Design review of a minibinder against an SHSP domain-containing protein

The target is a protein containing a small heat shock protein (SHSP) domain, from an unclassified member of the Closterium peracerosum-strigosum-littorale complex.

Target sequence: MALVDILETPSDYVFRVDVPGFHGKDLKVRVDPETLVIAIKGERRQKKSANERLIWRERVHGSFTREFQLPSDADVEHATAACVDGILTVSVKKLPQPEPKVIDVKVKSRL

The binder is a helical miniprotein of 66 residues, which starts as: SRSLLEFQAFYEVQRLKALKEEGASEEEIEEVKNKIKELLREVGLPKYEKKVEKYLKKNGIDFKVD

Here is the predicted structure of the unmutated complex.
Amino acid sequence: MALVDILETPSDYVFRVDVPGFHGKDLKVRVDPETLVIAIKGERRQKKSANERLIWRERVHGSFTREFQLPSDADVEHATAACVDGILTVSVKKLPQPEPKVIDVKVKSRL
Amino acid sequence: SRSLLEFQAFYEVQRLKALKEEGASEEEIEEVKNKIKELLREVGLPKYEKKVEKYLKKNGIDFKVD
């Protein structure tokens, strides 16, 4: 299972995913607008050497999938993903928030 | 904040999926369903509630806020 931090900035929701040993081509990020679910998937490729016999396995191995439902104001059409130094960073923009309207009511004191 | 409540509801949604996969009791499943409903009612966005319901249905889980 891949470890994830979720962060919020004024303009974005950010997911930082530990993906040691993954290349960007092995990573897939998809957003389903019907559910607002972001799915982060990785296929871990294992290099095989004829000289190696596995004696003890403790490193994270195998493929993974993580799913998160985005908040209602997530802009699913404006998302980016980058993998640098074993960290996948996915940023999803927030939709613009409408400003509250303030209506000044004129107070009449004479005819 | 609303986004915090939405992420909290999502955490319980994932817990519900795990409990179903593990064969948890109907009582434990119903408790988590009720927690999700409480959070979504506090969010108060009917369109968002429908997205959660659709996600759970796609995962084979009957769930309605109302």
């Amino acid at each position: 299972m891949a470890l994830v931090d979720i962060l919020e900035t004024p303009s974005d929701y950010v997911f930082r995913v530990d993906v040691p040993g993954f290349h960007g081509k092995d990573l897939k990020v998809r957003v389903d607008p019907e559910t607002l679910v972001i799915a982060i998937k990785g296929e871990r490729r294992q290099k095989k050497s004829a000289n190696e016999r596995l004696i003890w396995r403790e490193r994270v191995h195998g493929s993974f999938t993580r799913e998160f439902q985005l908040p209602s104001d997530a802009d699913v059409e404006h998302a980016t993903a980058a993998c640098v130094d074993g960290i996948l960073t996915v940023s999803v923009k927030k939709l613009p928030q409408p400003e509250p309207k303030v209506i000044d009511v004129k107070v009449k004191s004479r005819l | 904040s609303r986004s915090l409540l939405e992420f909290q509801a999502f955490y319980e949604v994932q817990r519900l999926k795990a409990l179903k996969e593990e064969g948890a009791s109907e009582e434990e499943i119903e408790e988590v369903k009720n927690k999700i409903k409480e959070l979504l009612r506090e969010v108060g966005l009917p369109k968002y509630e429908k997205k959660v319901e659709k996600y759970l249905k796609k995962n084979g889980i009957d769930f309605k806020v109302d």

The site on the target combines strands and loops. The strands supply Ile6, Glu8, Tyr13 and Phe15, along with Asp32, Leu36, Val37 and the stretch from Glu67 to Gln69. One loop contributes Pro33, Glu34 and Thr35, and another Leu70, Pro71 and Ser72. The starting binder meets this surface with its first and third helices. All structures and binding outcomes described here come from computation, and none has been measured.

Candidate 1. The swaps S3T and K58E leave the binder's predicted hold on the target far looser than that of the starting design. Beforehand, binder Ser3 in the first helix hydrogen bonds to target Glu8 and rests against Tyr13 and Pro71, while binder Lys58 in the third helix forms salt bridges with target Asp32 and Glu34. Afterward, the binder cannot be placed reliably. A glutamate facing those acidic residues is a plausible source of repulsion, although threonine's extra methyl group may contribute too.

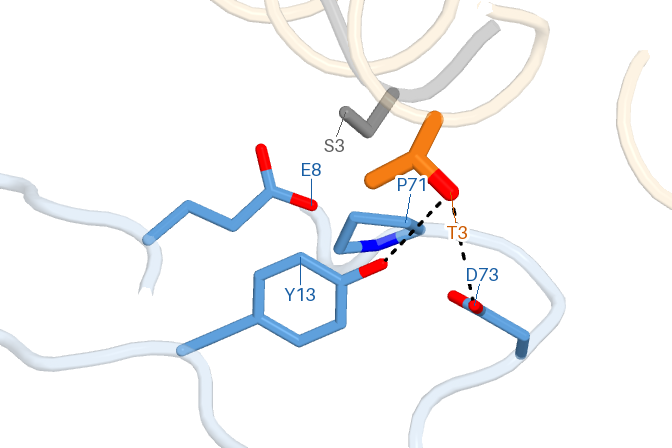
The S3T swap near target Glu8, Tyr13, Pro71 and Asp73, with the old side chain in gray, the new one in orange and target residues in blue. Dashes in these pictures mark polar contacts in a single prediction; the text goes by what most predictions agree on, which may be fewer bonds.

Candidate 2. Put simply, K51R with Y55R is expected to make the binder stick far less tightly. In the starting third helix, Lys51 hydrogen bonds to the backbone of target Pro33 and lies along Thr35 and Leu36. Binder Tyr55 covers target Thr35 and Val37 and hydrogen bonds to Glu67. No dependable bound arrangement emerges with the arginines. Their broad, charged ends may fit this surface poorly, but the swaps cannot be judged separately.

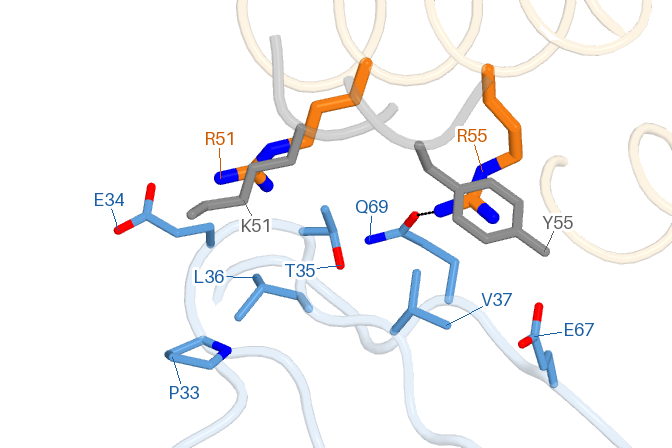
K51R and Y55R beside target Pro33 through Val37, Glu67 and Gln69.

Candidate 3. With Y48W and Y55N, predicted binding holds roughly steady, so the starting design stays. In the third helix, Trp48 keeps the tyrosine's hydrogen bond to the backbone of target Leu70 and its packing against Gln69, Pro71 and Ser72, but loses Leu36. Binder Asn55 still meets target Thr35 and Val37, and hydrogen bonds to Gln69 instead of Glu67. Binder Val52 also comes into contact with Gln69. The swaps could both be neutral, or one could offset the other.

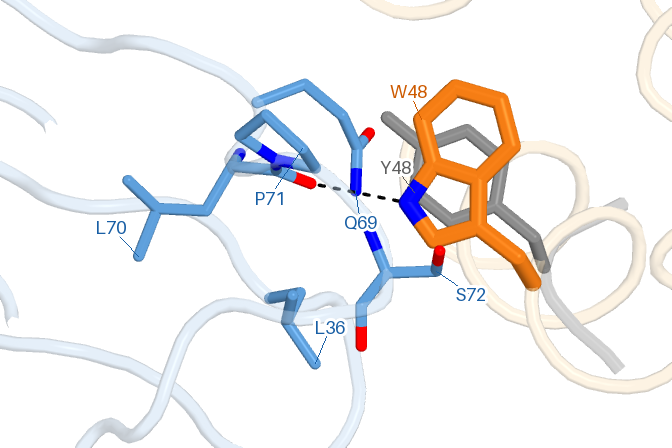
Y48W with target Leu36 and Gln69 through Ser72.

Candidate 4. The L45A swap seems to hurt modelled binding. Leu45 sits in a binder loop and only grazes target Ser72, and alanine makes no lasting contact with the target. So small a loss hardly explains the result. The larger side chain may help support the binder's own structure near the interface.

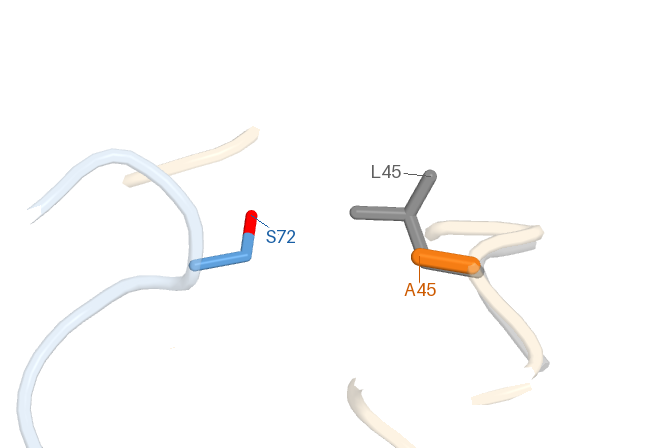
L45A next to target Ser72.

Candidate 5. Per the model, Q14R with L45I probably lowers affinity for the target by a wide margin. Binder Gln14, in the first helix, starts out just brushing target Glu67, and Leu45 is similarly marginal at Ser72. An arginine near a glutamate looks attractive on paper, yet this candidate has no trustworthy position on the target. The faint original contacts do not reveal why.

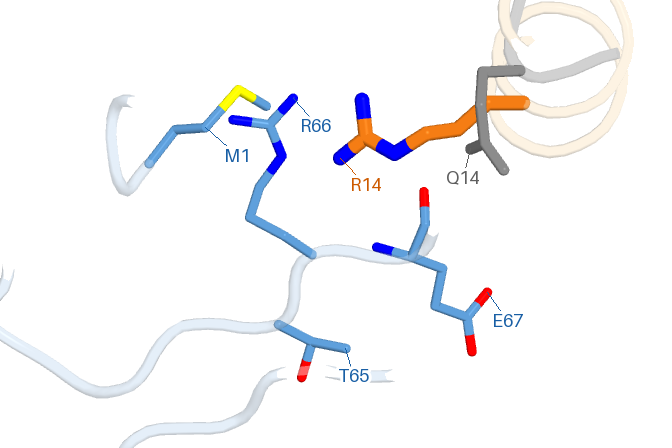
Q14R with target Met1, Thr65, Arg66 and Glu67.

Candidate 6. R2L and L45I leave the computed hold looser than that of the best design so far, still the starting sequence. Binder Arg2, early in the first helix, has a glancing contact with target Ser72 that leucine does not maintain. Ile45 skims Ser72 as Leu45 does, and binder Lys51 gains a hydrogen bond to the backbone of target Glu34. These changes do not account for the decline, though losing a positive charge near a rather acidic site might.

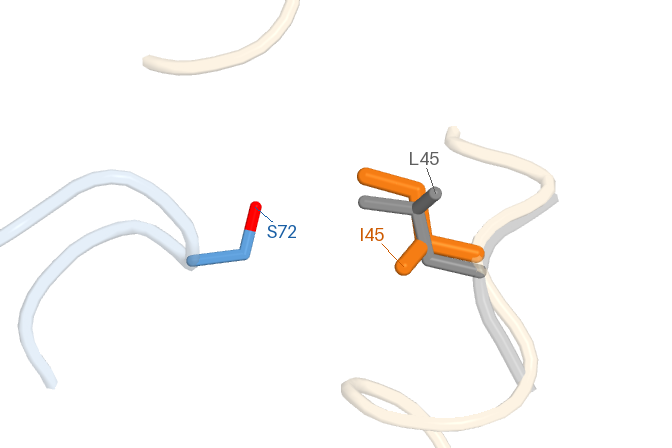
L45I beside target Ser72.

Candidate 7. E6V and Q14A together are predicted to make the binder stick much less tightly. In the first helix, Glu6 lies against target Pro71 and Ser72 and hydrogen bonds to the serine's backbone and side chain. A valine side chain cannot make those bonds, and alanine at 14 has less reach toward target Glu67. The binder's placement becomes uncertain. Losing Glu6 is the more obvious explanation, but it is not tested alone.

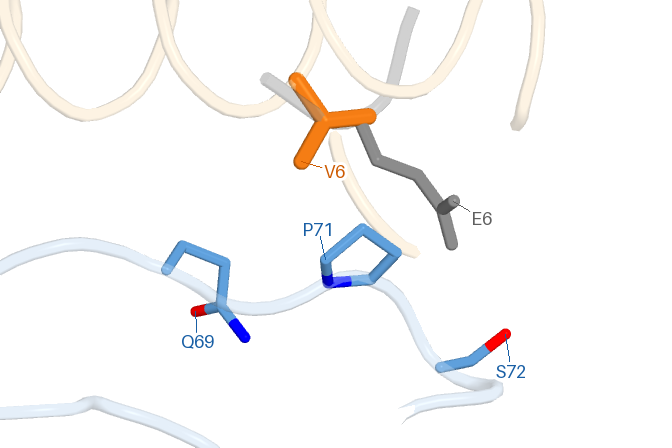
E6V with target Gln69, Pro71 and Ser72.

Candidate 8. With K51I, modelled binding weakens sharply, and no convincing complex remains. This single swap shows that the position matters in its own right. Binder Lys51 lays a flexible chain along target Thr35 and Leu36 and donates a hydrogen bond to the backbone of Pro33. Isoleucine is shorter, branched and has no side-chain donor. Arginine does have donors, yet candidate 2 also fares badly, so lysine's slender shape may matter along with its polar tip.

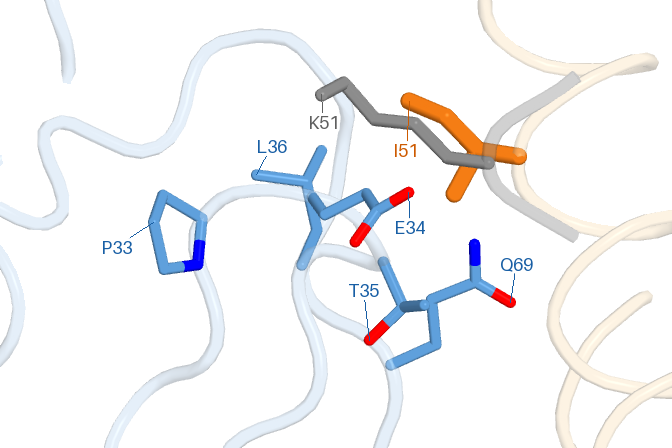
K51I against target Pro33 through Leu36 and Gln69.

Candidate 9. The E12Q and E42A pair seems to help predicted binding, and this candidate becomes the best design so far. Position 12 in the binder's first helix and position 42 in its second make no persistent target contact before or after, so the interface offers no direct explanation. Removing negative charge may ease the approach to an acidic site, or the swaps may favor the binder's fold. Both are carried forward.

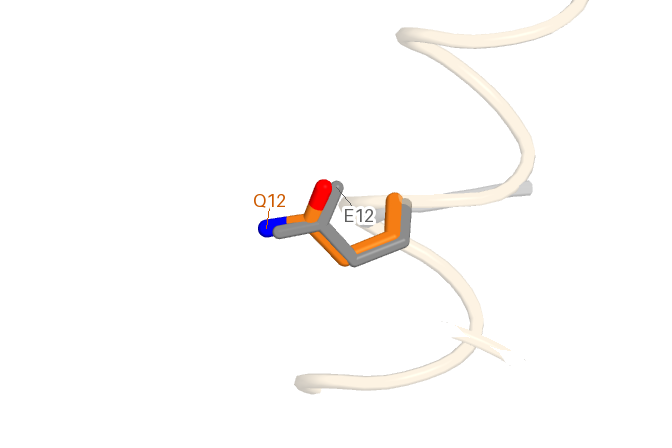
E12Q on the binder, with no target residue near enough to be drawn.

Candidate 10. According to the model, F7Y with K54R probably lowers affinity a great deal. Binder Phe7, in the first helix, nestles among target Ile6, Tyr13, Phe15 and Pro71, whereas Tyr7 lies against Glu8 in a shifted complex. In the third helix, Arg54 gives up the packing of Lys54 against target Glu34 and Thr35. Binder Ser3 loses its contacts, Phe10 moves onto target Ile6, and binder Glu6 ends up near the like charge of target Asp73. The largely nonpolar patch may not accept a tyrosine hydroxyl, although K54R could share the blame.

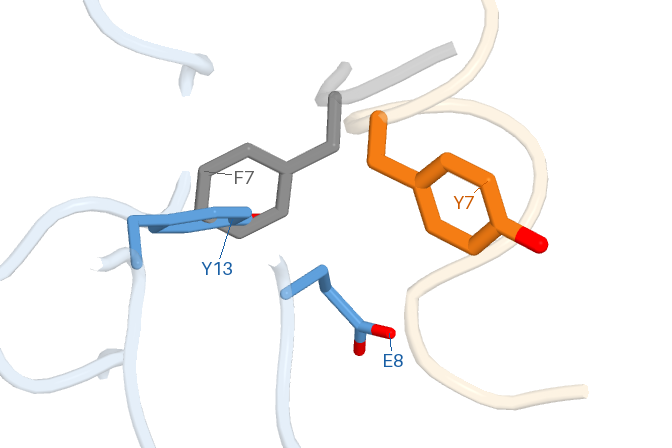
F7Y near target Glu8 and Tyr13, with the old binder laid onto the new pose.

Candidate 11. F10A and Y48W leave the predicted hold tighter, and both join the best design so far. In the first helix, Phe10 spans target Glu67, Phe68 and Gln69, while Ala10 meets only Gln69. Binder Gln14 now hydrogen bonds to the backbone of target Glu67, perhaps because the smaller neighbor gives it room. As in candidate 3, Trp48 covers target Gln69, Pro71 and Ser72 and bonds to the backbone of Leu70, and binder Val52 reaches Gln69. Tryptophan offers a broad face and a ring NH that suit this loop, but neither swap can claim the gain alone.

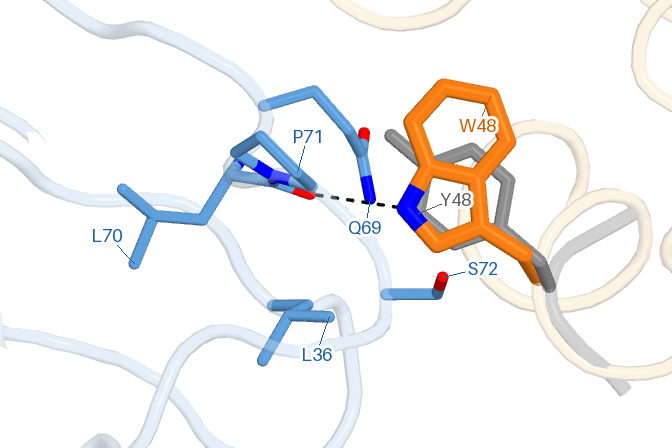
Y48W among target Leu36, Gln69, Leu70, Pro71 and Ser72.

Candidate 12. In short, F7L with W48S is expected to make the binder stick far less tightly. Binder Phe7 contacts target Ile6, Tyr13 and Pro71 at this stage, and Trp48 also leans on Pro71 while bonding to the Leu70 backbone. With both rings gone, the model finds no reliable way to seat the binder. Leucine is nonpolar but lacks a flat face, and serine is much too small to fill a tryptophan's place, so lost packing is the likely cause.

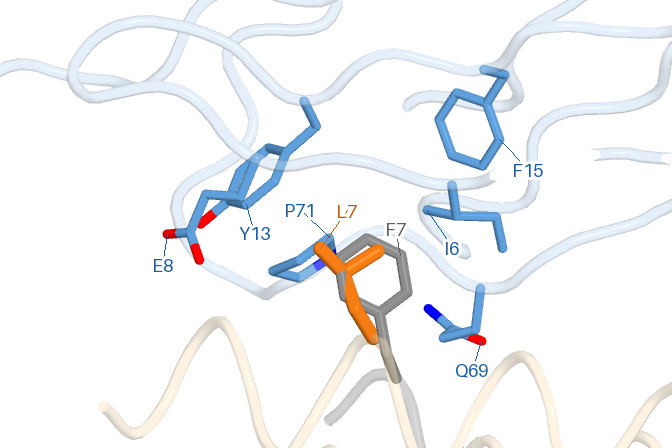
F7L with target Ile6, Glu8, Tyr13, Phe15, Gln69 and Pro71.

Candidate 13. With E6R and K54M, computed binding weakens greatly, and the bound arrangement is again uncertain. Arginine replaces the binder carboxylate that hydrogen bonds to target Ser72, and methionine removes the charge behind the salt bridge that Lys54 now makes with target Glu34. Either loss could matter. Together with candidate 7, the result suggests that position 6 needs a hydrogen bond acceptor, which neither valine nor arginine supplies.

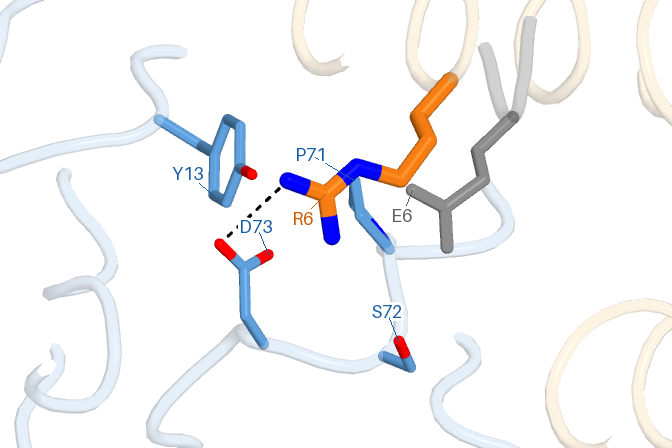
E6R near target Tyr13, Pro71, Ser72 and Asp73.

Candidate 14. The K54N and K58H swaps seem to hurt in the prediction. In the third helix, Asn54 hydrogen bonds to the backbone of target Glu34, but lacks the lysine's salt bridge and packing. His58 makes no sustained contact, where Lys58 pairs with target Asp32 and Glu34. Shorter, mostly neutral side chains appear to serve this acidic stretch less well than lysines do.

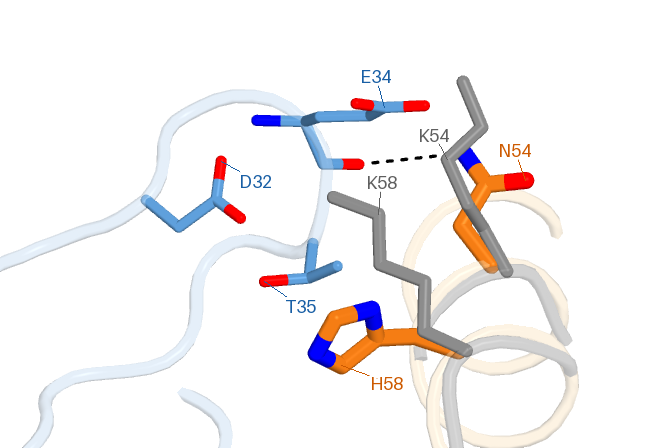
K58H and K54N beside target Asp32, Glu34 and Thr35.

Candidate 15. Per the model, Q14N probably boosts affinity for the target, and it is carried into the best design so far. Binder Asn14 keeps the hydrogen bond to the backbone of target Glu67 while dropping glutamine's packing against that residue. The gain belongs to this swap alone, though no added contact explains it. A shorter amide may make the same bond with less strain or less loss of flexibility.

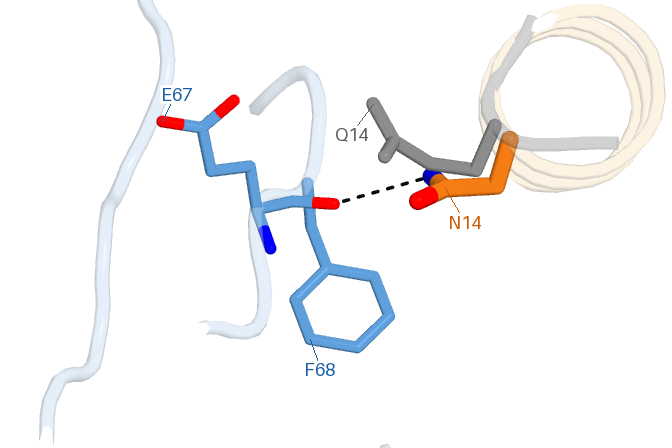
Q14N with target Glu67 and Phe68.

Candidate 16. L45I leaves the modelled hold about as it was, and is not adopted. Either side chain in this binder loop only brushes target Ser72. Since isoleucine is tolerated and alanine is unfavorable, nonpolar bulk may be what counts. The result also points toward Q14R and R2L as the liabilities in candidates 5 and 6, although those are built on an earlier sequence.

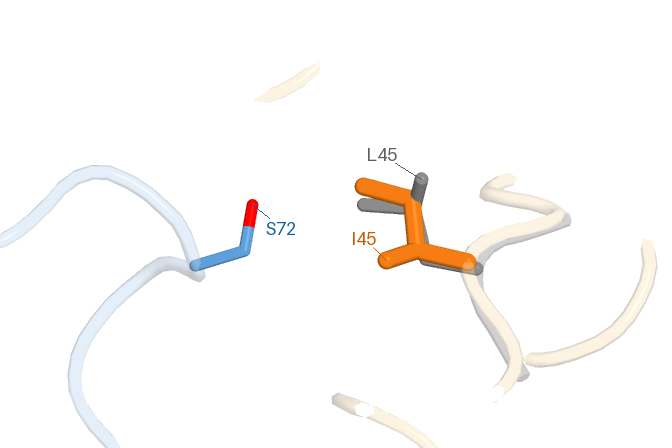
The L45I swap and target Ser72.

The best design overall is candidate 15, which carries F10A, E12Q, Q14N, E42A and Y48W. It is predicted to bind far better than the starting design, and its interface is modelled with confidence.

Final sequence: SRSLLEFQAAYQVNRLKALKEEGASEEEIEEVKNKIKELLRAVGLPKWEKKVEKYLKKNGIDFKVD

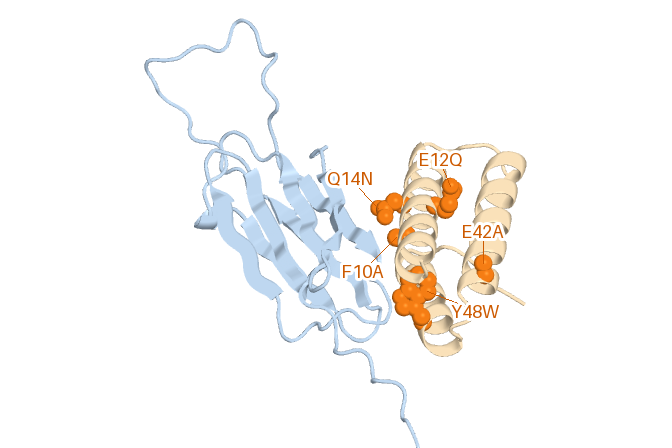
The whole final complex, with the target in pale blue, the binder in pale orange and the side chains that differ from the start as orange spheres.

On the binder's first helix, the predictions favor phenylalanine at 7 against target Ile6, Tyr13, Phe15 and Pro71, supported by Ser3 bonding to target Glu8 and Glu6 bonding to target Ser72. These preferences rest on contacts and paired swaps. Farther along, the favored design has a small side chain at 10, adopted together with Trp48, and a short amide at 14 for the backbone of target Glu67. Binder Lys17 forms a salt bridge with that same glutamate, but no alternative is tested.

On the third helix, the predictions favor an aromatic hydrogen bond donor at 48, which covers target Gln69, Pro71 and Ser72 and reaches the Leu70 backbone, with binder Val52 also against Gln69. Lysines at 51, 54 and 58 suit the target stretch from Asp32 to Leu36, and the evidence is most direct for Lys51. Binder Tyr55 covers target Thr35 and Val37, although asparagine is tolerated there alongside Trp48. Outside the main contacts, a bulky nonpolar residue at 45 and the joint removal of the acids at 12 and 42 are favored.

The changes to avoid most clearly are isoleucine at 51 and alanine at 45. The paired results also argue against neutralizing or reversing the lysines at 54 and 58, replacing Arg2 or Glu6, adding a hydroxyl at 7, stripping the rings from 7 and 48, or assuming that arginine will help simply because the site is acidic.